The target is a Zn-dependent protease with an MMP-like domain.

Target sequence: MPVRMSDDDFDGLVSDALDTIPAELTDAIDNVVILVEAHNPEAPDILGLYHGVALTSRDHDYGGFLPDTITIYREPILAMCHSREQVVHEVAVTVIHEIAHHFGIDDAWLHANGWG

Starting nanobody, numbered sequentially along the chain: EVQLVESGGGVVQPGGSLRLSCAASGFTIRTRLMYWYRQAAGIERELIAAIGNGDRTNYVDSVKGRFTISRDNSENTMYLQMNSLRAEDTGLYYCARARALVIGRRLELGPVDSWGQGTLVTVSS

Backbone model:
């Protein structure tokens, strides 16, 4: 049975998941913005997406740089998970895969190192 | 609804100290990247400090070594300890919540989705 939770609870599990990412990966990055959205309307089943997003949108005021963004899609993640622990794991895997694709690390390495 | 309420501002002499508080409600403060901004008269708000997941912090150069951002997740409250205050630190201090988290070395570019009302700090000679 899929796990259910509030948006605030999900955001907490995202924060927990980010804490599990190896420091070697996070220290190599200037910054990546992690957004949470309900789903991707063009691909509703995807769990995450790495993209260059114009963070100078009308809703925000930035210092003039546009950091890369990873969007985490809450609905498909929750639909495949049966526990809060599983949500933490799936979010971490999703983020690591999107970072790895940005840096050219292939899926075989990720799988071999427990991130598949 | 999300609310951010700053307190602790006041008048202090140069070299003095103040501690600002930002009480958060409507969300769990550890789930978000949080900022302190300040605004001096006649200029736009500037980011001065950030705290993110794992209590990682960043500071602009002008406050490094003098200001410390921290939070107490059990009180759902963020703090700014300001030491060695200078006249140029005078301004209205805002806490802010980012819409997002940030991973990596720099925290300062997360989009803001909520602001407090501000608390006034005056450093008088």
């Amino acid at each position: 049975m899929p796990v259910r939770m509030s948006d605030d609870d999900f955001d907490g599990l995202v924060s927990d998941a980010l804490d599990t990412i190896p420091a070697e990966l996070t220290d190599a990055i200037d910054n990546v913005v992690i957004l949470v959205e309900a789903h991707n309307p063009e691909a509703p089943d995807i769990l995450g997406l790495y993209h260059g997003v114009a963070l100078t949108s009308r809703d925000h005021d930035y210092g003039g740089f546009l950091p890369d963004t990873i969007t985490i899609y809450r609905e498909p993640i929750l639909a495949m998970c049966h526990s809060r622990e599983q949500v933490v794991h799936e979010v971490a895997v999703t983020v690591i895969h999107e970072i790895a694709h940005h840096f050219g690390i292939d899926d075989a390495w990720l799988h071999a190192n427990g991130w598949g | 609804e999300v609310q951010l309420v700053e307190s602790g501002g006041g008048v202090v002499q140069p070299g003095g100290s103040l501690r600002l508080s930002c009480a958060a409600s409507g969300f769990t403060i550890r789930t978000r990247l949080m900022y302190w901004y300040r605004q001096a008269a006649g200029i736009e708000r500037e980011l001065i400090a950030a705290i993110g997941n794992g209590d990682r912090t960043n500071y602009v150069d002008s406050v490094k070594g003098r200001f410390t951002i921290s939070r107490d997740n059990s009180e759902n409250t963020m703090y700014l300890q300001m030491n060695s205050l200078r006249a140029e630190d005078t301004g209205l201090y805002y806490c802010a919540r980012a819409r997002a988290l940030v991973i990596g070395r720099r925290l300062e570019l997360g989009p803001v989705d909520s602001w407090g009302q501000g608390t006034l700090v005056t450093v008088s000679s």

All structures and binding changes described here are computational predictions, not experimental observations.

## Variant 1: CDR1 and CDR3

T28R replaces a CDR1 threonine that hydrogen-bonds to target D8. In CDR3, L101M changes a leucine resting on target S15 and L18, and I103L changes an isoleucine nestled among target L18, I29, V32, I34 and I99.

The combination is predicted to impair binding, so the starting design remains the parent sequence. R28 forms salt bridges with target D8 and D9, and M101 adds D11 and V14, but L103 gives up L18 and I99 while gaining T26. That lost hydrophobic contact may outweigh the gains, though no substitution is tested alone.

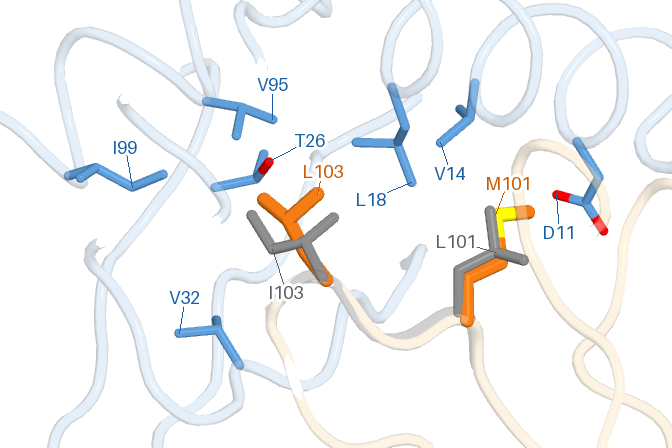
I103L and L101M near target V14, L18 and V32, with old side chains gray, new ones orange and target residues blue. Here and below, any dashes link polar atoms that lie close in one sampled model; the discussion ignores those that don't recur across predictions.

## Variant 2: Acids in CDR3

L109D and P111E add negative charge late in CDR3. The leucine only grazes target N31, V33, Y62 and P67, and the proline brushes V33.

Predicted binding is essentially unchanged, and neither substitution is kept. Neither acid finds a lasting partner, suggesting that these positions are peripheral.

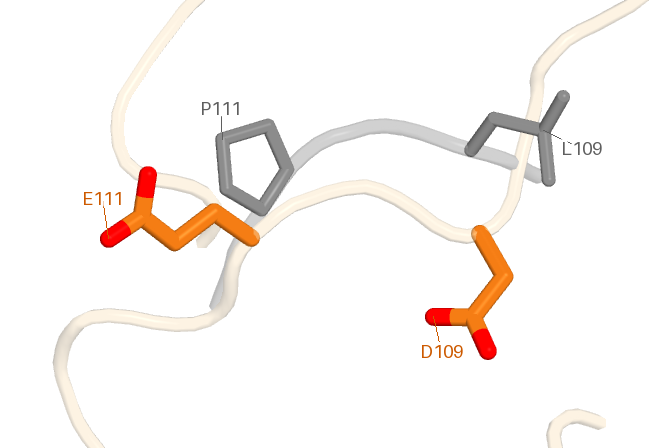
L109D and P111E, with the old binder overlaid on the new pose and no target residue near enough to draw.

## Variant 3: Charges in CDR2 and CDR3

G54R in CDR2 joins R99K and P111E in CDR3. The original residues make glancing contact with target D19, L35 and V33, respectively.

This variant is predicted to bind about as well as the parent sequence, which stays. R54 hydrogen-bonds to the target backbone at L18, D19 and I21, K99 still skims L35, and E111 has no stable contact. The contacts do not explain why the new bonds bring no net gain.

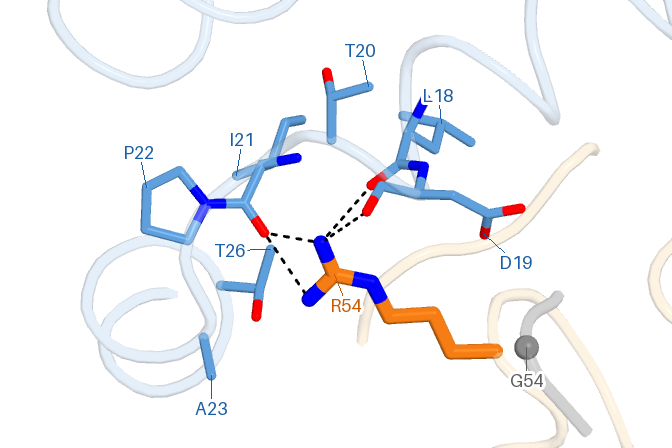
G54R beside target L18, D19 and I21.

## Variant 4: Positions 53, 102 and 108

N53R replaces a CDR2 asparagine hydrogen-bonded to target D19. In CDR3, V102N removes a valine lying against target N31 and V33, and E108P replaces a glutamate with no regular partner.

Together they are predicted to improve binding greatly, and all three enter the parent sequence. R53 forms a salt bridge with target D19 and lies along S15 and L18, while P108 settles against V33 and P67. N102 only grazes target L18. Elsewhere, binder R99 and A100 gain contact with the target strand, as R30, T31 and L101 lose some with the helix.

Trading an acid for proline and adding arginine plausibly suits this acidic surface, and proline may also steady the loop. Their contributions cannot be separated here.

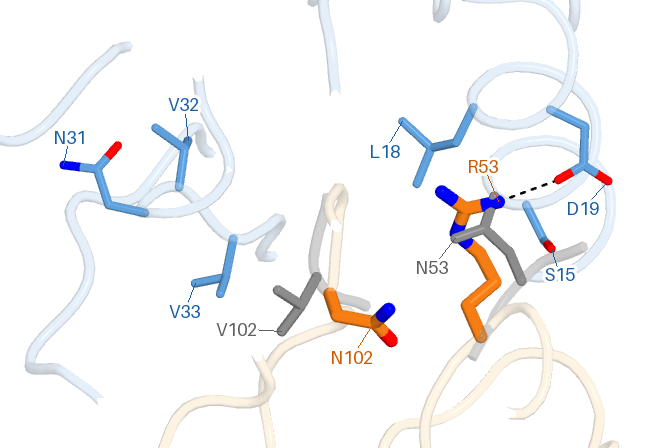
N53R and V102N with target S15, L18, D19, N31 and V33.

## Variant 5: The middle of CDR3

I103M alters the side chain touching target L18, I29, V32 and I34. G104D replaces the neighboring glycine, which sits at the edge of target T26.

The pair is predicted to impair binding and is dropped. Neither new residue holds a contact, the pose shifts, and binder P108 leaves target V33. Flexible methionine may fit the hydrophobic patch poorly, or aspartate may disturb a turn that needs glycine while adding unwelcome negative charge.

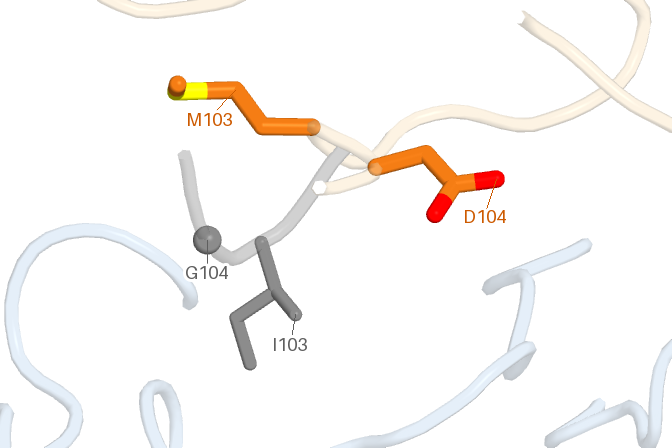
I103M and G104D, with the old binder overlaid on the new pose and no target residue within drawing range.

## Variant 6: Positions 101 and 103

L101M and I103L return, this time without T28R. In the current parent sequence, L101 makes a backbone hydrogen bond with target I34, and I103 contacts L18, I29, V32 and I34.

Here the substitutions are predicted to improve binding, and both are carried forward. M101 keeps the backbone bond and reaches target D11 and V14, while L103 sits against T26, V32 and I34. The pair may fit better between the target's helix and strand. Because the parent sequence has also changed since variant 1, T28R cannot simply be blamed for that earlier result.

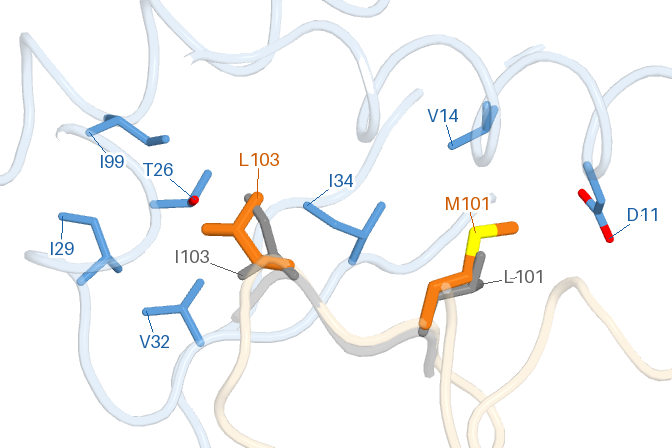
I103L and L101M among target D11, V14, T26, V32 and I34.

## Variant 7: A substitution in each loop

L33I in CDR1 and G54R in CDR2 change residues with no consistent target contact. L109P replaces a CDR3 leucine that brushes target L66 and P67.

The trio is predicted to improve binding and joins the parent sequence. Of the three, only R54 engages the target, with a salt bridge to D19, contact with A23, and hydrogen bonds to T26 and the backbone of D19 and I21. It is a plausible contributor, but G54R brought no net gain in variant 3. Its new surroundings, or indirect effects of I33 and P109, may matter.

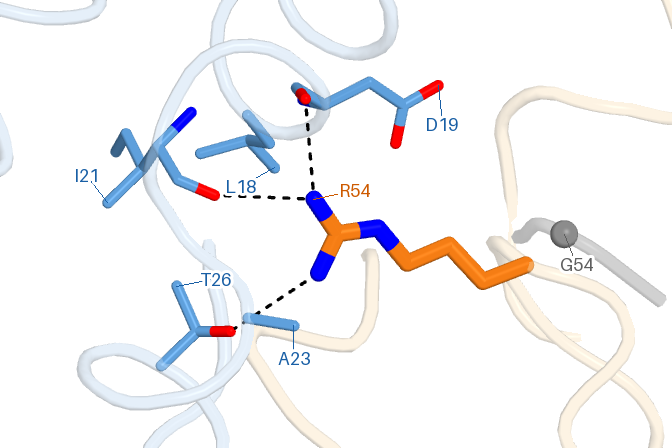
G54R alongside target D19, I21, A23 and T26.

## Variant 8: Positions 101 and 108

M101K puts a charge where methionine meets target D11 and V14. P108Y replaces the proline resting on target V33 and P67.

Little changes in predicted binding, so the parent sequence stands. K101 forms a salt bridge with target D11 and lays its carbon chain along V14, L18 and I34. Y108 retains target P67 and hydrogen-bonds to N31 and the D30 backbone. Losses elsewhere, including the salt bridge from binder R54 to target D19, may cancel these gains.

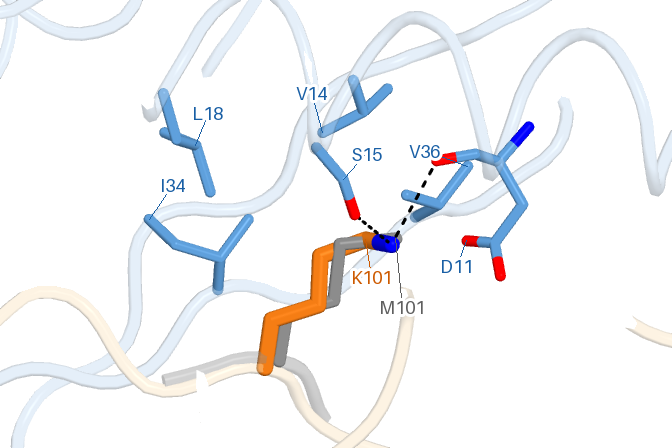
M101K with target D11, V14, S15, L18 and I34.

## Variant 9: Early CDR3

A98G trims an alanine with no lasting target contact. M101L restores leucine in place of the methionine touching target D11 and V14.

Binding is predicted to hold steady, and the variant is set aside. L101 contacts target S15 and L18 instead and preserves the backbone bond to I34. That bond may matter more than the exact side chain.

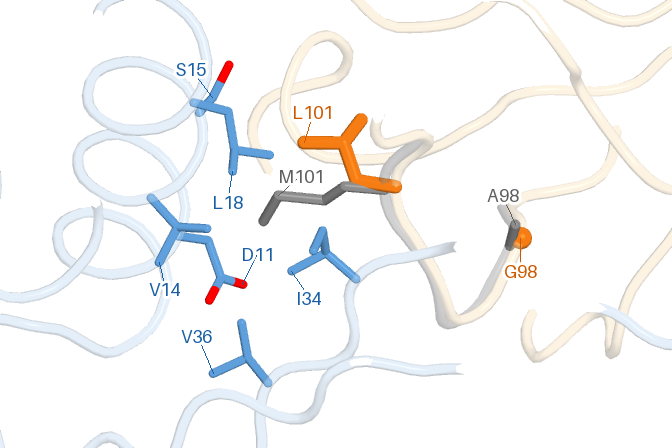
M101L and A98G, shown with target V14, S15, L18 and I34.

## Variant 10: Positions 53, 101 and 106

R53N and R106D remove arginines that form salt bridges with target D19 and D30, respectively. M101L again replaces the methionine beside target D11 and V14.

The prediction is for roughly unchanged binding, and nothing is adopted. N53 makes only faint contacts, and L101 returns to target S15 and L18. D106 sits near the like-charged target D30 but hydrogen-bonds to the N31 backbone. New contacts from binder R54 and L103 may compensate, and neither removed arginine appears indispensable.

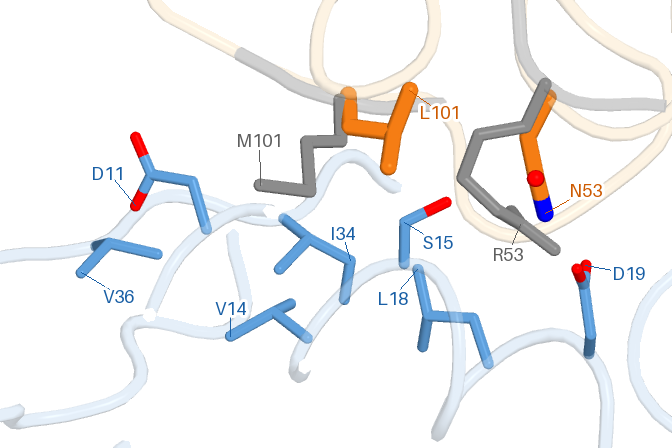
M101L and R53N near target S15, L18, D19 and I34.

## Variant 11: Positions 28, 99 and 100

T28R revisits the threonine bonded to target D8. R99K changes an arginine that touches target L35 and pairs with E37, while A100M enlarges an alanine against V33.

With no appreciable change predicted in binding, the parent sequence is retained. R28 pairs with target D8 and D9, and M100 spreads across V33, I34 and L35, but K99 loses the E37 salt bridge. The gains and loss may balance.

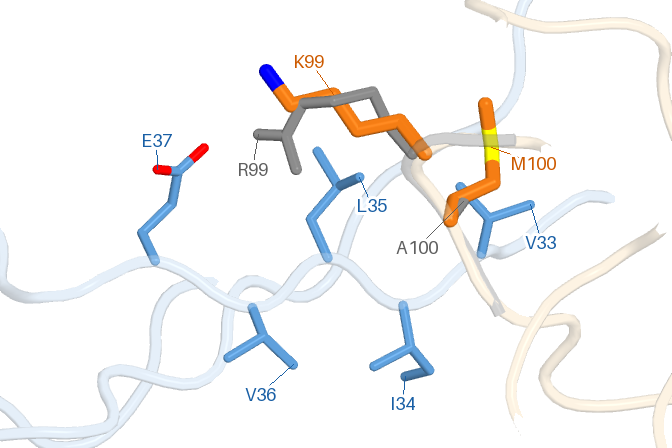
A100M and R99K along target V33 to E37.

## Variant 12: Aromatics in CDR1

F27Y adds a hydroxyl to a ring that just reaches target D8. T28F replaces the threonine hydrogen-bonded to that same aspartate.

These substitutions are predicted to leave binding much as it was, and are not kept. Y27 remains marginal, while F28 leans on target D8 without the hydrogen bonds. This end of the interface seems tolerant of different chemistry.

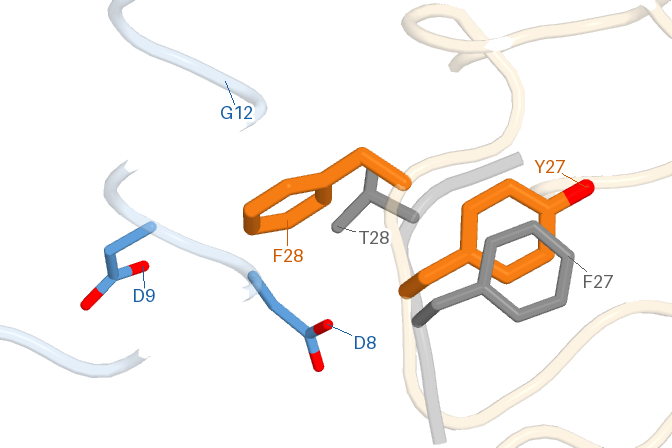
T28F and F27Y beside target D8, D9 and G12.

## Variant 13: Positions 53 and 103

R53F replaces the arginine that lies along target S15 and L18 and pairs with D19. L103I reverts the leucine contacting target T26, I29, V32 and I34.

This pairing is predicted to impair binding and is discarded. F53 touches target L18 and T26, and I103 keeps V32 and I34 but loses T26 and I29. Target D19 loses its salt bridges to binder positions 53 and 54, though it gains one to R30. Since losing R53 was tolerated in variant 10, the cause may be the aromatic ring, the combined loss of bridges, or isoleucine's fit.

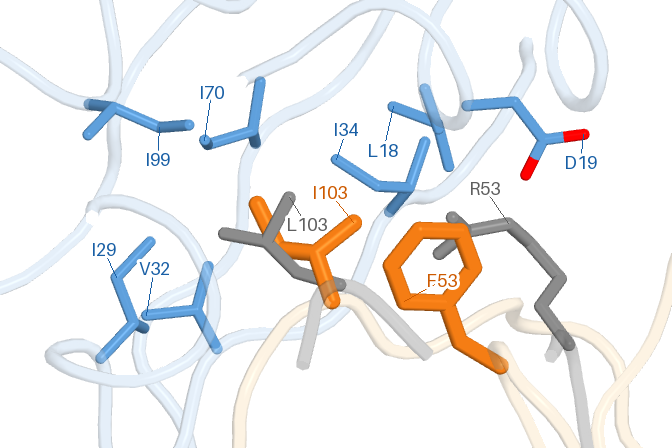
L103I and R53F with target L18, D19, I29, V32 and I34.

## Variant 14: Positions 27, 54 and 102

F27N and N102Y change residues that lightly touch target D8 and L18, respectively. R54F replaces the arginine engaging target D19, I21, A23 and T26.

The variant is predicted to impair binding severely, so the parent sequence stays. F54 rests on target D19 and T26, but its ring cannot supply arginine's hydrogen bonds or charge, a likely cost. Y102 meets target V33 and N27 remains marginal, while binder T28 loses its bonds to target D8. Removing F27 may therefore also unsettle CDR1.

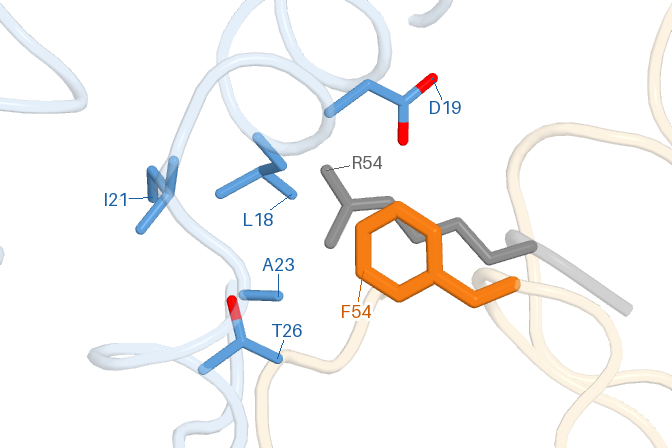
R54F next to target D19, I21, A23 and T26.

## Variant 15: Positions 28, 30 and 99

T28H changes the threonine bonded to target D8. R30Q replaces a CDR1 arginine engaging target S15 and D16, and R99H replaces the one at L35 and E37.

Predicted binding stays about level, and the substitutions are left behind. H28 preserves the bonds to target D8, Q30 only brushes S15, and H99 keeps L35 while hydrogen-bonding to E37. The lost salt bridges may contribute little, as is common when water competes for the charges.

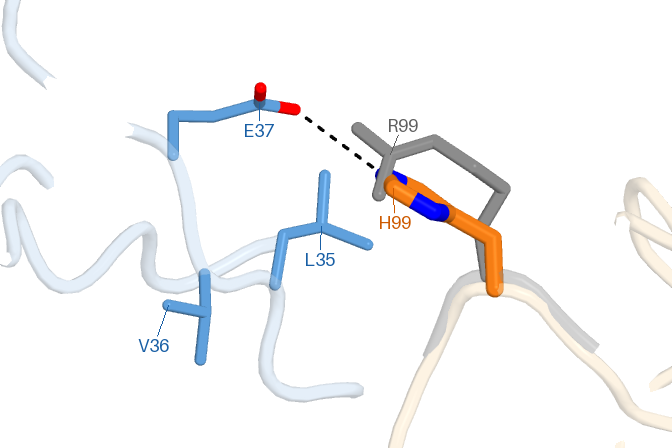
R99H beside target L35, V36 and E37.

## The resulting design

The best design overall is variant 7, which carries L33I, N53R, G54R, L101M, V102N, I103L, E108P and L109P. Together these are predicted to improve binding greatly over the start, and the interface is modelled with confidence.

Final sequence: EVQLVESGGGVVQPGGSLRLSCAASGFTIRTRIMYWYRQAAGIERELIAAIGRRDRTNYVDSVKGRFTISRDNSENTMYLQMNSLRAEDTGLYYCARARAMNLGRRLPPGPVDSWGQGTLVTVSS

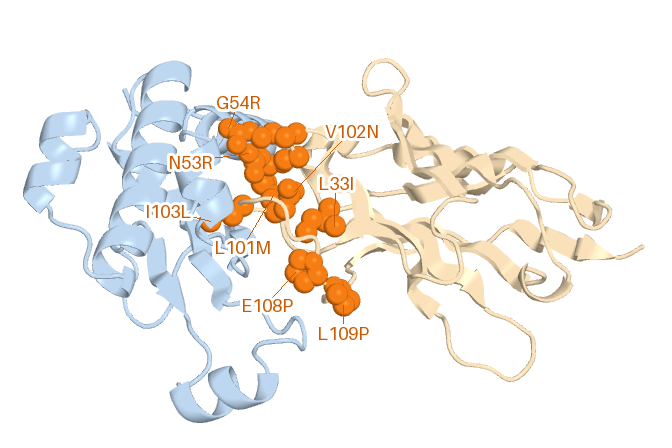
The final complex, with the target pale blue, the binder pale orange and side chains that differ from the start as orange spheres.

## What this target wants

The predictions favor a CDR3 that covers the hydrophobic patch around target I29, V32 and I34. Leucine at binder position 103 is the best-supported choice in the final setting, although it was never tested alone. Position 101 supplies a backbone hydrogen bond to target I34 and accepts methionine, leucine or lysine. At 108, proline or tyrosine reaches target P67, which the original glutamate does not.

Around that core, the predictions favor positive charge and hydrogen-bond donors facing the target's acids, particularly arginine at binder position 54 near target D19, supported by R53. Binder R32, R56 and R105 also pair with target acids but were never varied. Positions 28, 30, 99 and 106 appear more forgiving.

The changes to avoid, each judged only in combination, are phenylalanine at binder position 53 or 54 and methionine at 103 together with aspartate at 104. F27N and N102Y also warrant caution, since they accompany R54F in the largest predicted loss of binding.